Researcher: One leucine stands out at this site, lying on a target strand and pairing backbone to backbone with our nanobody. The target is a TRM11 family SAM-dependent methyltransferase from Vulcanisaeta, possibly just one domain.

Target sequence: MDSIATDPPYNRLSISDIDLDTFYRKLAEEAYRVLRSRGYIAFSHPTYVDSLDWFLNVGFELVANGLQYVHGSLTRIIYVFRKP

Starting nanobody: QVQLVESGGGSVQAGGSLRLSCAASGTISDILIAGWFRQAPGKEREGVAALIISLGKTYYADSVKGRFTVSLDNAKNTVYLQMNSLKPEDTALYYCAAGERVRGGLLEPERYDYWGQGTQVTVSA

The predicted pose of the binder on its target:
């Protein structure tokens, strides 16, 4: 698989750091498993979600990031990771 | 090209404080991570602290946690290392580094693309 672009939904019934943490850990693991070398995954989430270390820990390289102001006080982080 | 210039080194007694500065210039828009490293005589260069530029997320070597703080002034394109409770073991040449990629091993020198010339910190007992 050459690339993945995703904007996954958040937990709609119960929001907890454990649920989101598990989701992004599994996303990092599965994306690393299915992507080819030099494959990319790009996604975004609100700034209060912490996904960076999961992706670095499984072996991804962060190659770009940015902030996206949606409106009001909502800011999102945009990540582009590459499987080396 | 990116140029990094450190300043703020000097001599201080144990228990003292110093603040190092690293001014960046050139094509800095692609820089994603800043790091501080140090090298004592006869030792290998070791990572001290790192900061992910866009997120402000910080990482520290265990030997400096709680004593050193890395921070960024975006308006000045300057990264700081605040060093408190200094010990003789902190004596070293301190380097600023910058990287265009962020990978695991954030405190490893080979992860960084640009380097300053270093500033000396000497801590006497």
């Amino acid at each position: 698989m050459d690339s993945i672009a995703t904007d996954p939904p958040y937990n709609r019934l119960s929001i907890s750091d454990i649920d989101l943490d598990t989701f992004y850990r599994k996303l990092a693991e599965e994306a690393y498993r299915v992507l080819r070398s030099r494959g990319y995954i790009a996604f975004s989430h609100p700034t209060y979600v912490d996904s960076l270390d999961w992706f670095l820990n499984v072996g991804f390289e962060l190659v770009a990031n940015g902030l996206q102001y949606v409106h009001g006080s909502l800011t999102r982080i945009i990540y582009v990771f590459r499987k080396p | 090209q990116v140029q990094l210039v450190e300043s703020g080194g000097g001599s201080v007694q144990a228990g003292g404080s110093l603040r190092l500065s690293c001014a960046a210039s050139g094509t800095i828009s692609d820089i994603l991570i800043a790091g501080w490293f140090r090298q004592a005589p006869g030792k290998e260069r070791e990572g001290v602290a790192a900061l992910i530029i866009s997120l402000g997320k910080t990482y520290y070597a265990d030997s400096v946690k709680g004593r050193f703080t890395v921070s960024l002034d975006n308006a000045k394109n300057t990264v700081y290392l605040q060093m408190n409770s200094l010990k003789p073991e902190d004596t070293a040449l301190y380097y600023c580094a910058a990287g265009e990629r962020v990978r695991g091993g954030l405190l490893e020198p080979e992860r960084y693309d640009y380097w300053g010339q270093g500033t000396q910190v000497t801590v006497s007992a």

Modeller: That is target L62, partnered by binder V102 in CDR3. The site spans strands and a helix carrying target D53 and L56. Numbering runs sequentially along each chain, without an antibody scheme. Every structure and outcome here is computed; none is measured.

Researcher: Give me a call on the binder swap G99->A in CDR3: keep, cut, or indifferent?

Modeller: Keep; predicted binding improves, making this the running best. Neither residue steadily touches the target, but binder I52 gains a contact with target L52. Alanine may help indirectly by restricting the loop's flexibility.

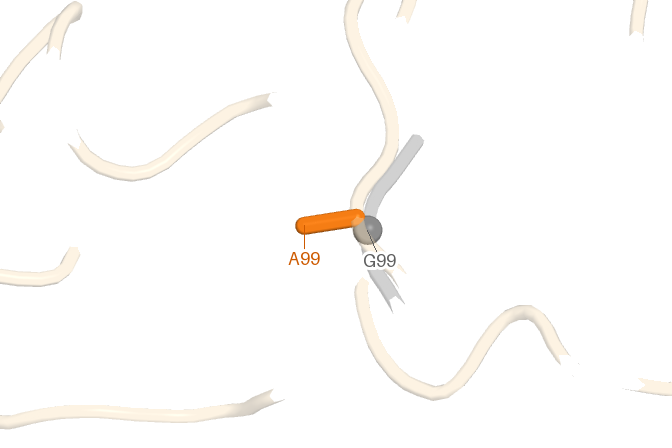
G99->A, with no target residue near enough to draw; close-ups show old side chains gray, new ones orange and target residues blue. Throughout, dashed lines are the polar contacts of just the one model drawn; a bond that most other predictions lack is treated as absent in the text.

Researcher: I only have budget for improvements. Does I52->T/L55->W in CDR2 qualify?

Modeller: It doesn't; predicted binding is flat, so both are dropped. Threonine only grazes target L52. Tryptophan keeps target I77 but trades Y79 for T47 and L67. Gains and losses might cancel.

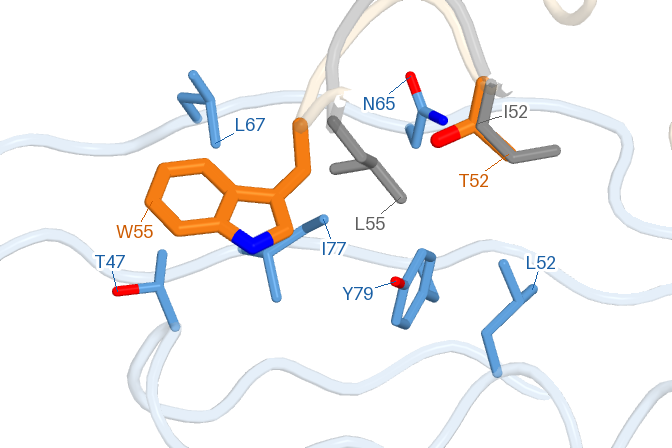
I52->T/L55->W with target T47, L52, L67, I77 and Y79.

Researcher: With V102->F, would you call the result a stronger or weaker binder?

Modeller: Far weaker, by prediction, with no reliable bound arrangement. Valine rests against target L56 and L62 while making that backbone hydrogen bond. A ring is probably too bulky for so close a fit.

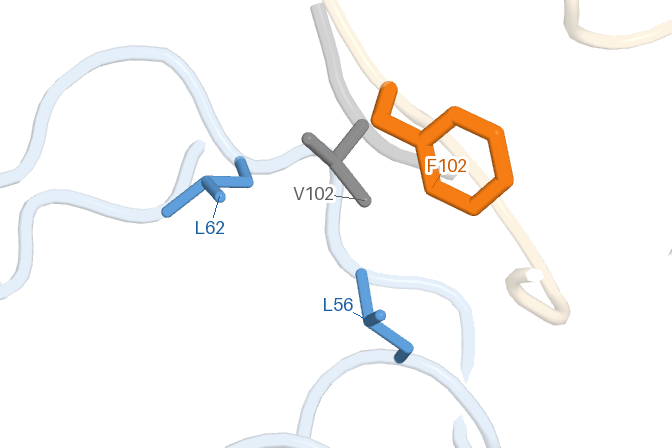
V102->F with target L56 and L62.

Researcher: How does L32->I in CDR1 change affinity?

Modeller: It lowers predicted affinity. Both side chains lie against target L62 and V63, so the contacts don't explain the loss.

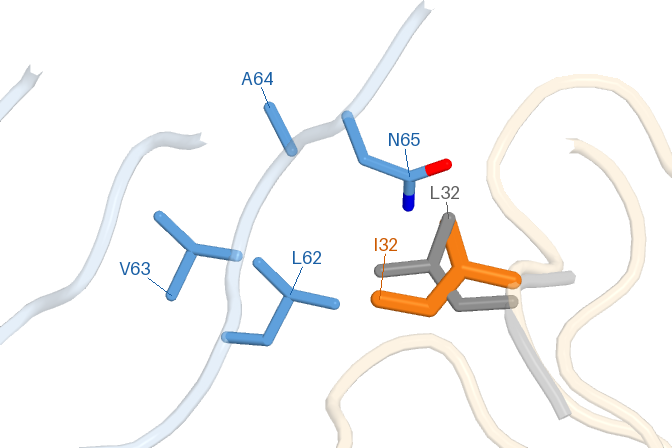
L32->I with target L62 through N65.

Researcher: And L32->V: keep, cut, or indifferent?

Modeller: Indifferent; modelled binding is flat, so leucine stays. The shorter valine loses steady target contact, and binder R101 leaves target V63. Binder L55 replaces I52 against target L52, a rearrangement that may compensate.

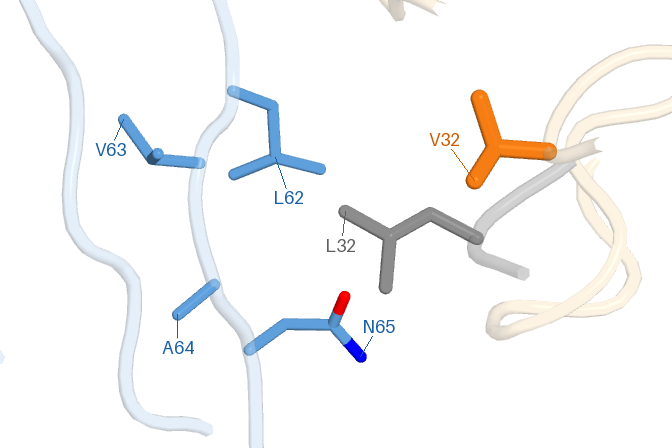
L32->V with target L62 through N65.

Researcher: Does R101->K in CDR3 earn a place in the budget?

Modeller: No; predicted binding is unchanged. Lysine preserves the salt bridge to target E61, which may be enough, although it loses target V63 and sits near the like charge of target R82.

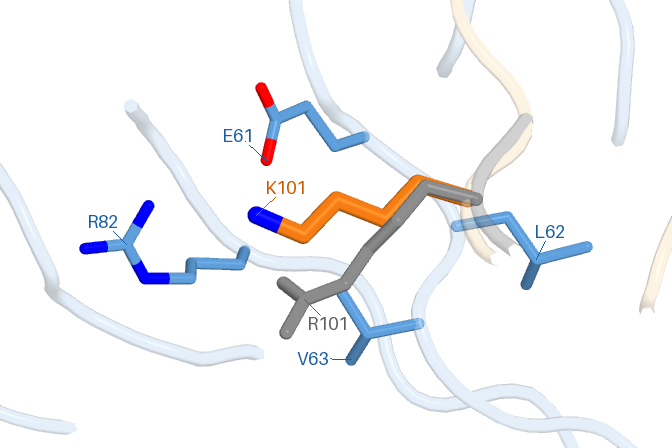
R101->K with target E61, L62, V63 and R82.

Researcher: Stronger or weaker with L106->F, also in CDR3?

Modeller: Weaker, in the model. Leucine only brushes target L56, whereas phenylalanine settles against it. The added contact brings no benefit, and the contacts leave the loss unexplained.

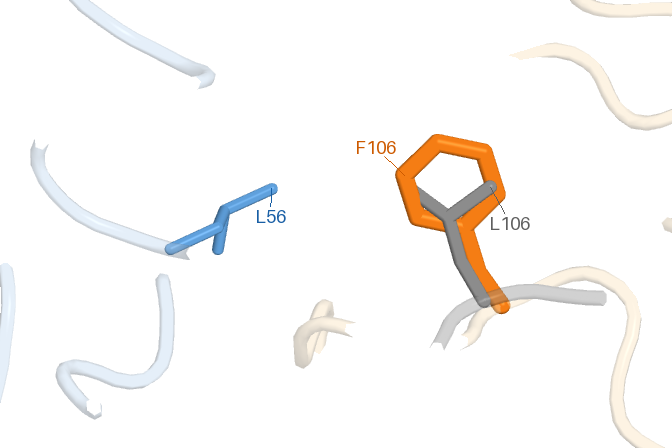
L106->F with target L56.

Researcher: What does K57->A in CDR2 do to affinity?

Modeller: Predicted affinity falls sharply, and the variant finds no convincing placement. Lysine forms salt bridges with target D50 and D53. Alanine has neither the charge nor the reach, suggesting those bridges anchor the binder.

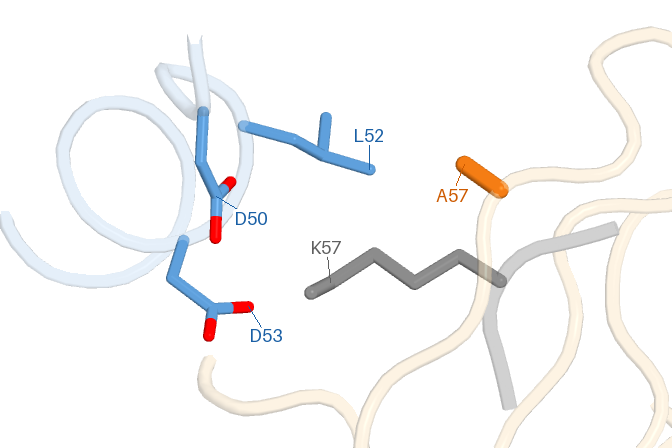
K57->A with target D50, L52 and D53.

Researcher: Your call on S54->D in CDR2?

Modeller: Indifferent; computed binding holds level. Serine hydrogen-bonds to target N65, while aspartate just skims N65 and L67. That particular bond seems dispensable here.

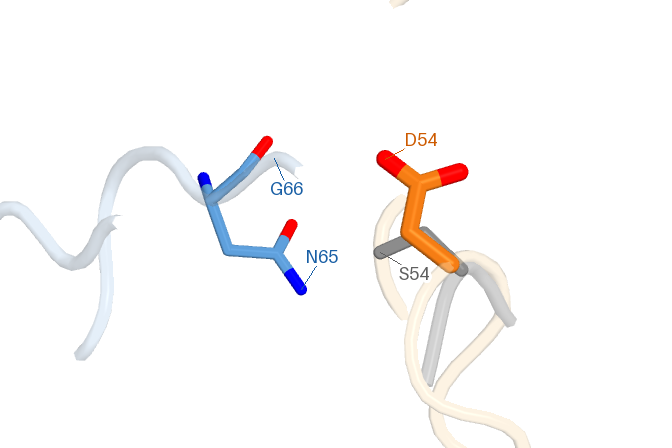
S54->D with target N65 and G66.

Researcher: Is G104->H in CDR3 worth paying for?

Modeller: No; expected binding is flat. Glycine hardly meets target L56, and histidine makes only glancing contact with target L56 and N57. The ring apparently fits without adding much.

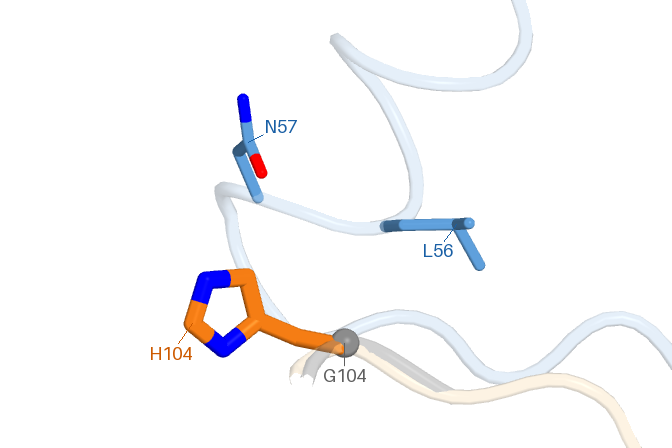
G104->H with target L56 and N57.

Researcher: Would S54->T give a stronger or weaker binder?

Modeller: Stronger, as predicted, and it joins A99 in the running best. Threonine exchanges serine's hydrogen bond for packing along target N65, G66 and L67, and binder I53 gains a backbone hydrogen bond to N65. The extra methyl plausibly seats CDR2 more snugly against the strand.

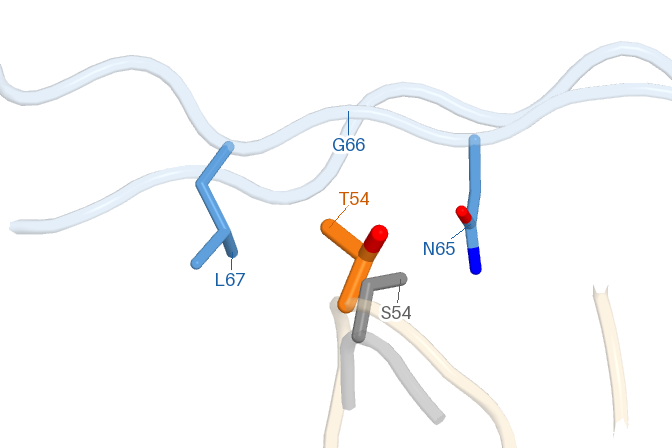
S54->T with target N65, G66 and L67.

Researcher: With T54 in place, how does L32->V affect affinity?

Modeller: This time predicted affinity drops. Valine again loses steady contact, and binder L55 again displaces I52 at target L52. Binder T54 switches from packing to hydrogen-bonding with target N65, which L55 also reaches, but binder I53 loses its backbone bond. That bond was absent before, so the same swap may now have more to disrupt.

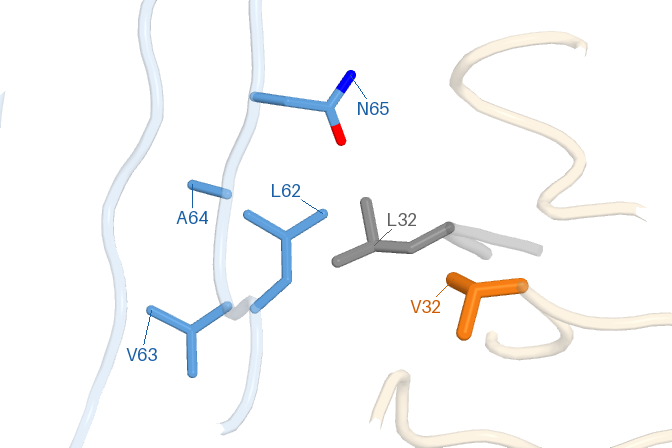
L32->V in the T54 background, with target L62 through N65.

Researcher: Keep or cut L55->R/R103->F, in CDR2 and CDR3?

Modeller: Cut; predicted binding is far worse. Binder R55 retains target I77 and adds hydrogen bonds involving T47, V49, N65 and Y79. Binder F103 stays against target E61 and adds P84, while binder R101 loses V63. Placing a charge beside hydrophobic I77 could be costly, as could removing one beside acidic E61, but neither swap can be singled out.

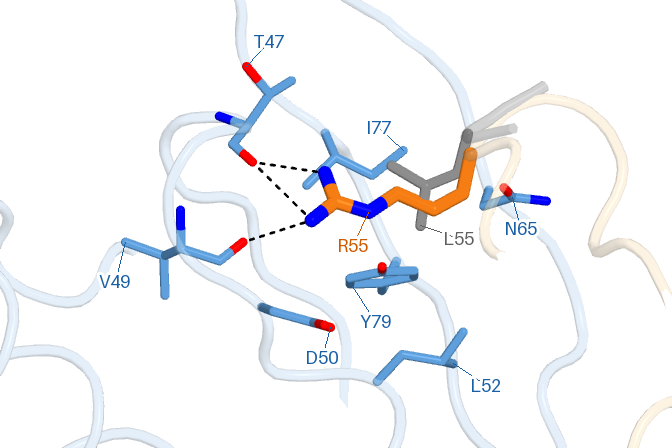
L55->R from the paired swap, with target T47, V49, N65, I77 and Y79.

Researcher: Does I53->N in CDR2 qualify for funding?

Modeller: It doesn't; modelled binding is about the same, so isoleucine stays. The backbone bond to target N65 fades to a light touch. Binder T54 hydrogen-bonds to N65 instead and reaches target I77, while binder L55 meets T47, perhaps making up the difference.

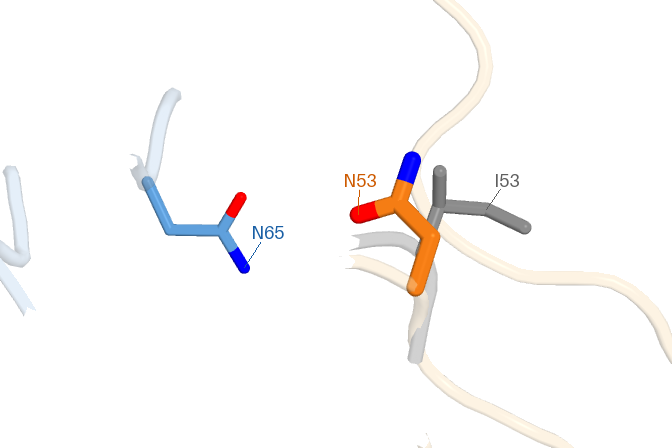
I53->N with target N65.

Researcher: Is the binder stronger or weaker with R101->N?

Modeller: Weaker, by prediction. Asparagine touches and hydrogen-bonds to target E61, but the salt bridge and V63 contact disappear. Binder T54 also takes over from I53 in bonding to target N65. Since lysine is tolerated, a long, positive side chain seems to suit this spot.

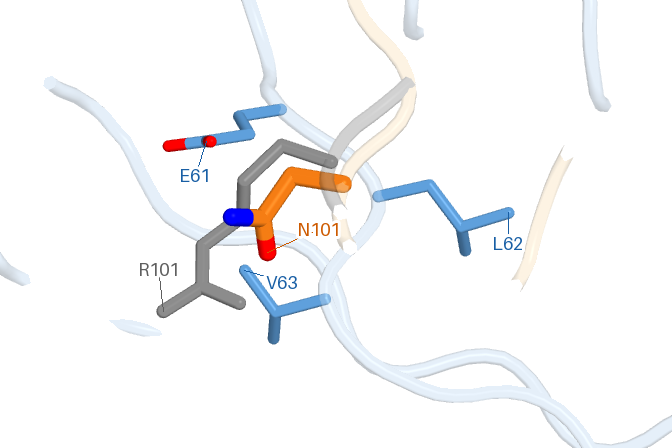
R101->N with target E61, L62 and V63.

Researcher: How does T54->R/G104->A change affinity?

Modeller: It raises predicted affinity, and both enter the running best. Arginine hydrogen-bonds to the side chain and backbone of target N65 while keeping threonine's contact with L67. Alanine rests on target L56, which glycine scarcely reached. Either or both could account for the gain.

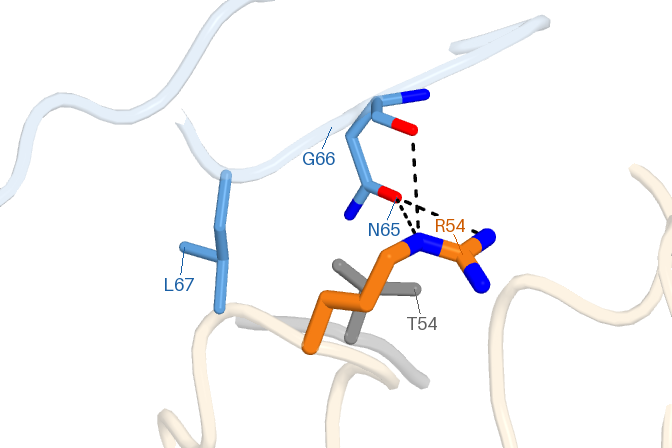
T54->R from the paired swap, with target N65, G66 and L67.

Researcher: What is your call on R54->S, leaving A104 in place?

Modeller: Cut; computed binding worsens. Serine still hydrogen-bonds to target N65, but misses its backbone and L67. Binder I53 loses its backbone bond and binder L32 leaves target A64, although L55 gains contacts and R101 regains a salt bridge to E61. This supports arginine over serine without settling its advantage over threonine.

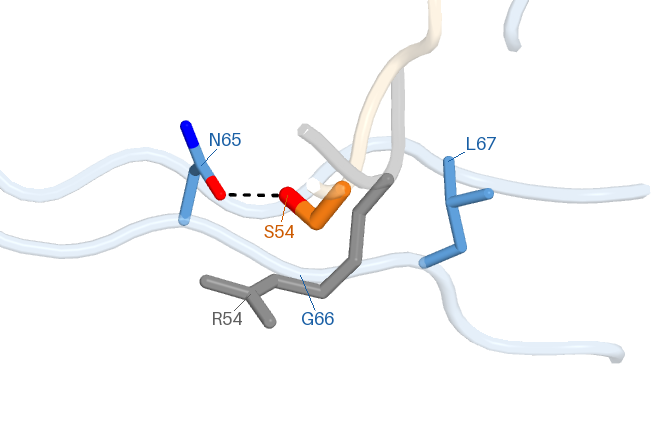
R54->S with target N65, G66 and L67.

Researcher: Would L32->S qualify for the budget?

Modeller: No; predicted binding falls steeply. Leucine covers target L62, V63 and A64, whereas small, polar serine holds no steady contact. Binder I52 also leaves target L52, and the backbone bonds between CDR2 and target N65 go, despite new contacts from binder L55 and K57. Leucine probably helps position CDR2 as well as covering the strand.

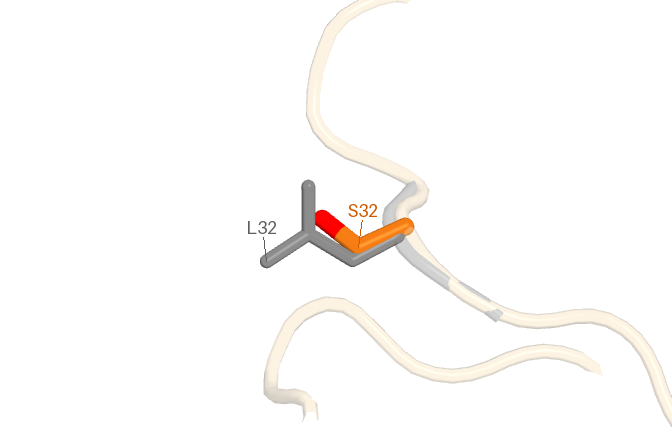
L32->S, with the old binder overlaid on the new pose and no target residue near enough to draw.

Researcher: Which design comes out best overall?

Modeller: The one carrying G99->A/S54->R/G104->A. It is predicted to bind far better than the start, with a confidently modelled interface.

Final nanobody: QVQLVESGGGSVQAGGSLRLSCAASGTISDILIAGWFRQAPGKEREGVAALIIRLGKTYYADSVKGRFTVSLDNAKNTVYLQMNSLKPEDTALYYCAAAERVRAGLLEPERYDYWGQGTQVTVSA

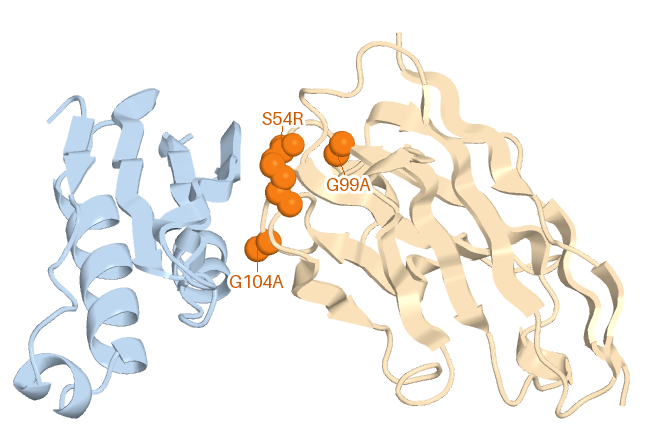
The whole final complex, with the target pale blue, the binder pale orange and side chains differing from the start as orange spheres.

Researcher: So what does this target want from a binder?

Modeller: The predictions favor a compact hydrophobic residue at binder 102, backbone-paired with target L62, and leucine at binder 32 covering target L62 through A64. They favor positive charge on the acidic residues: binder K57 at target D50 and D53, with binder Y59 also hydrogen-bonding to D53, and arginine or lysine at binder 101 near target E61.

At binder 54, they favor a side chain that engages both target N65 and L67, as threonine and arginine do. Alanine helps at binder 99, and the best design also has it at 104, against target L56.

They argue against phenylalanine at binder 102 or 106, alanine at 57, asparagine at 101, replacing leucine at 32, and combining R55 with F103. Extra contacts alone do not ensure better predicted binding.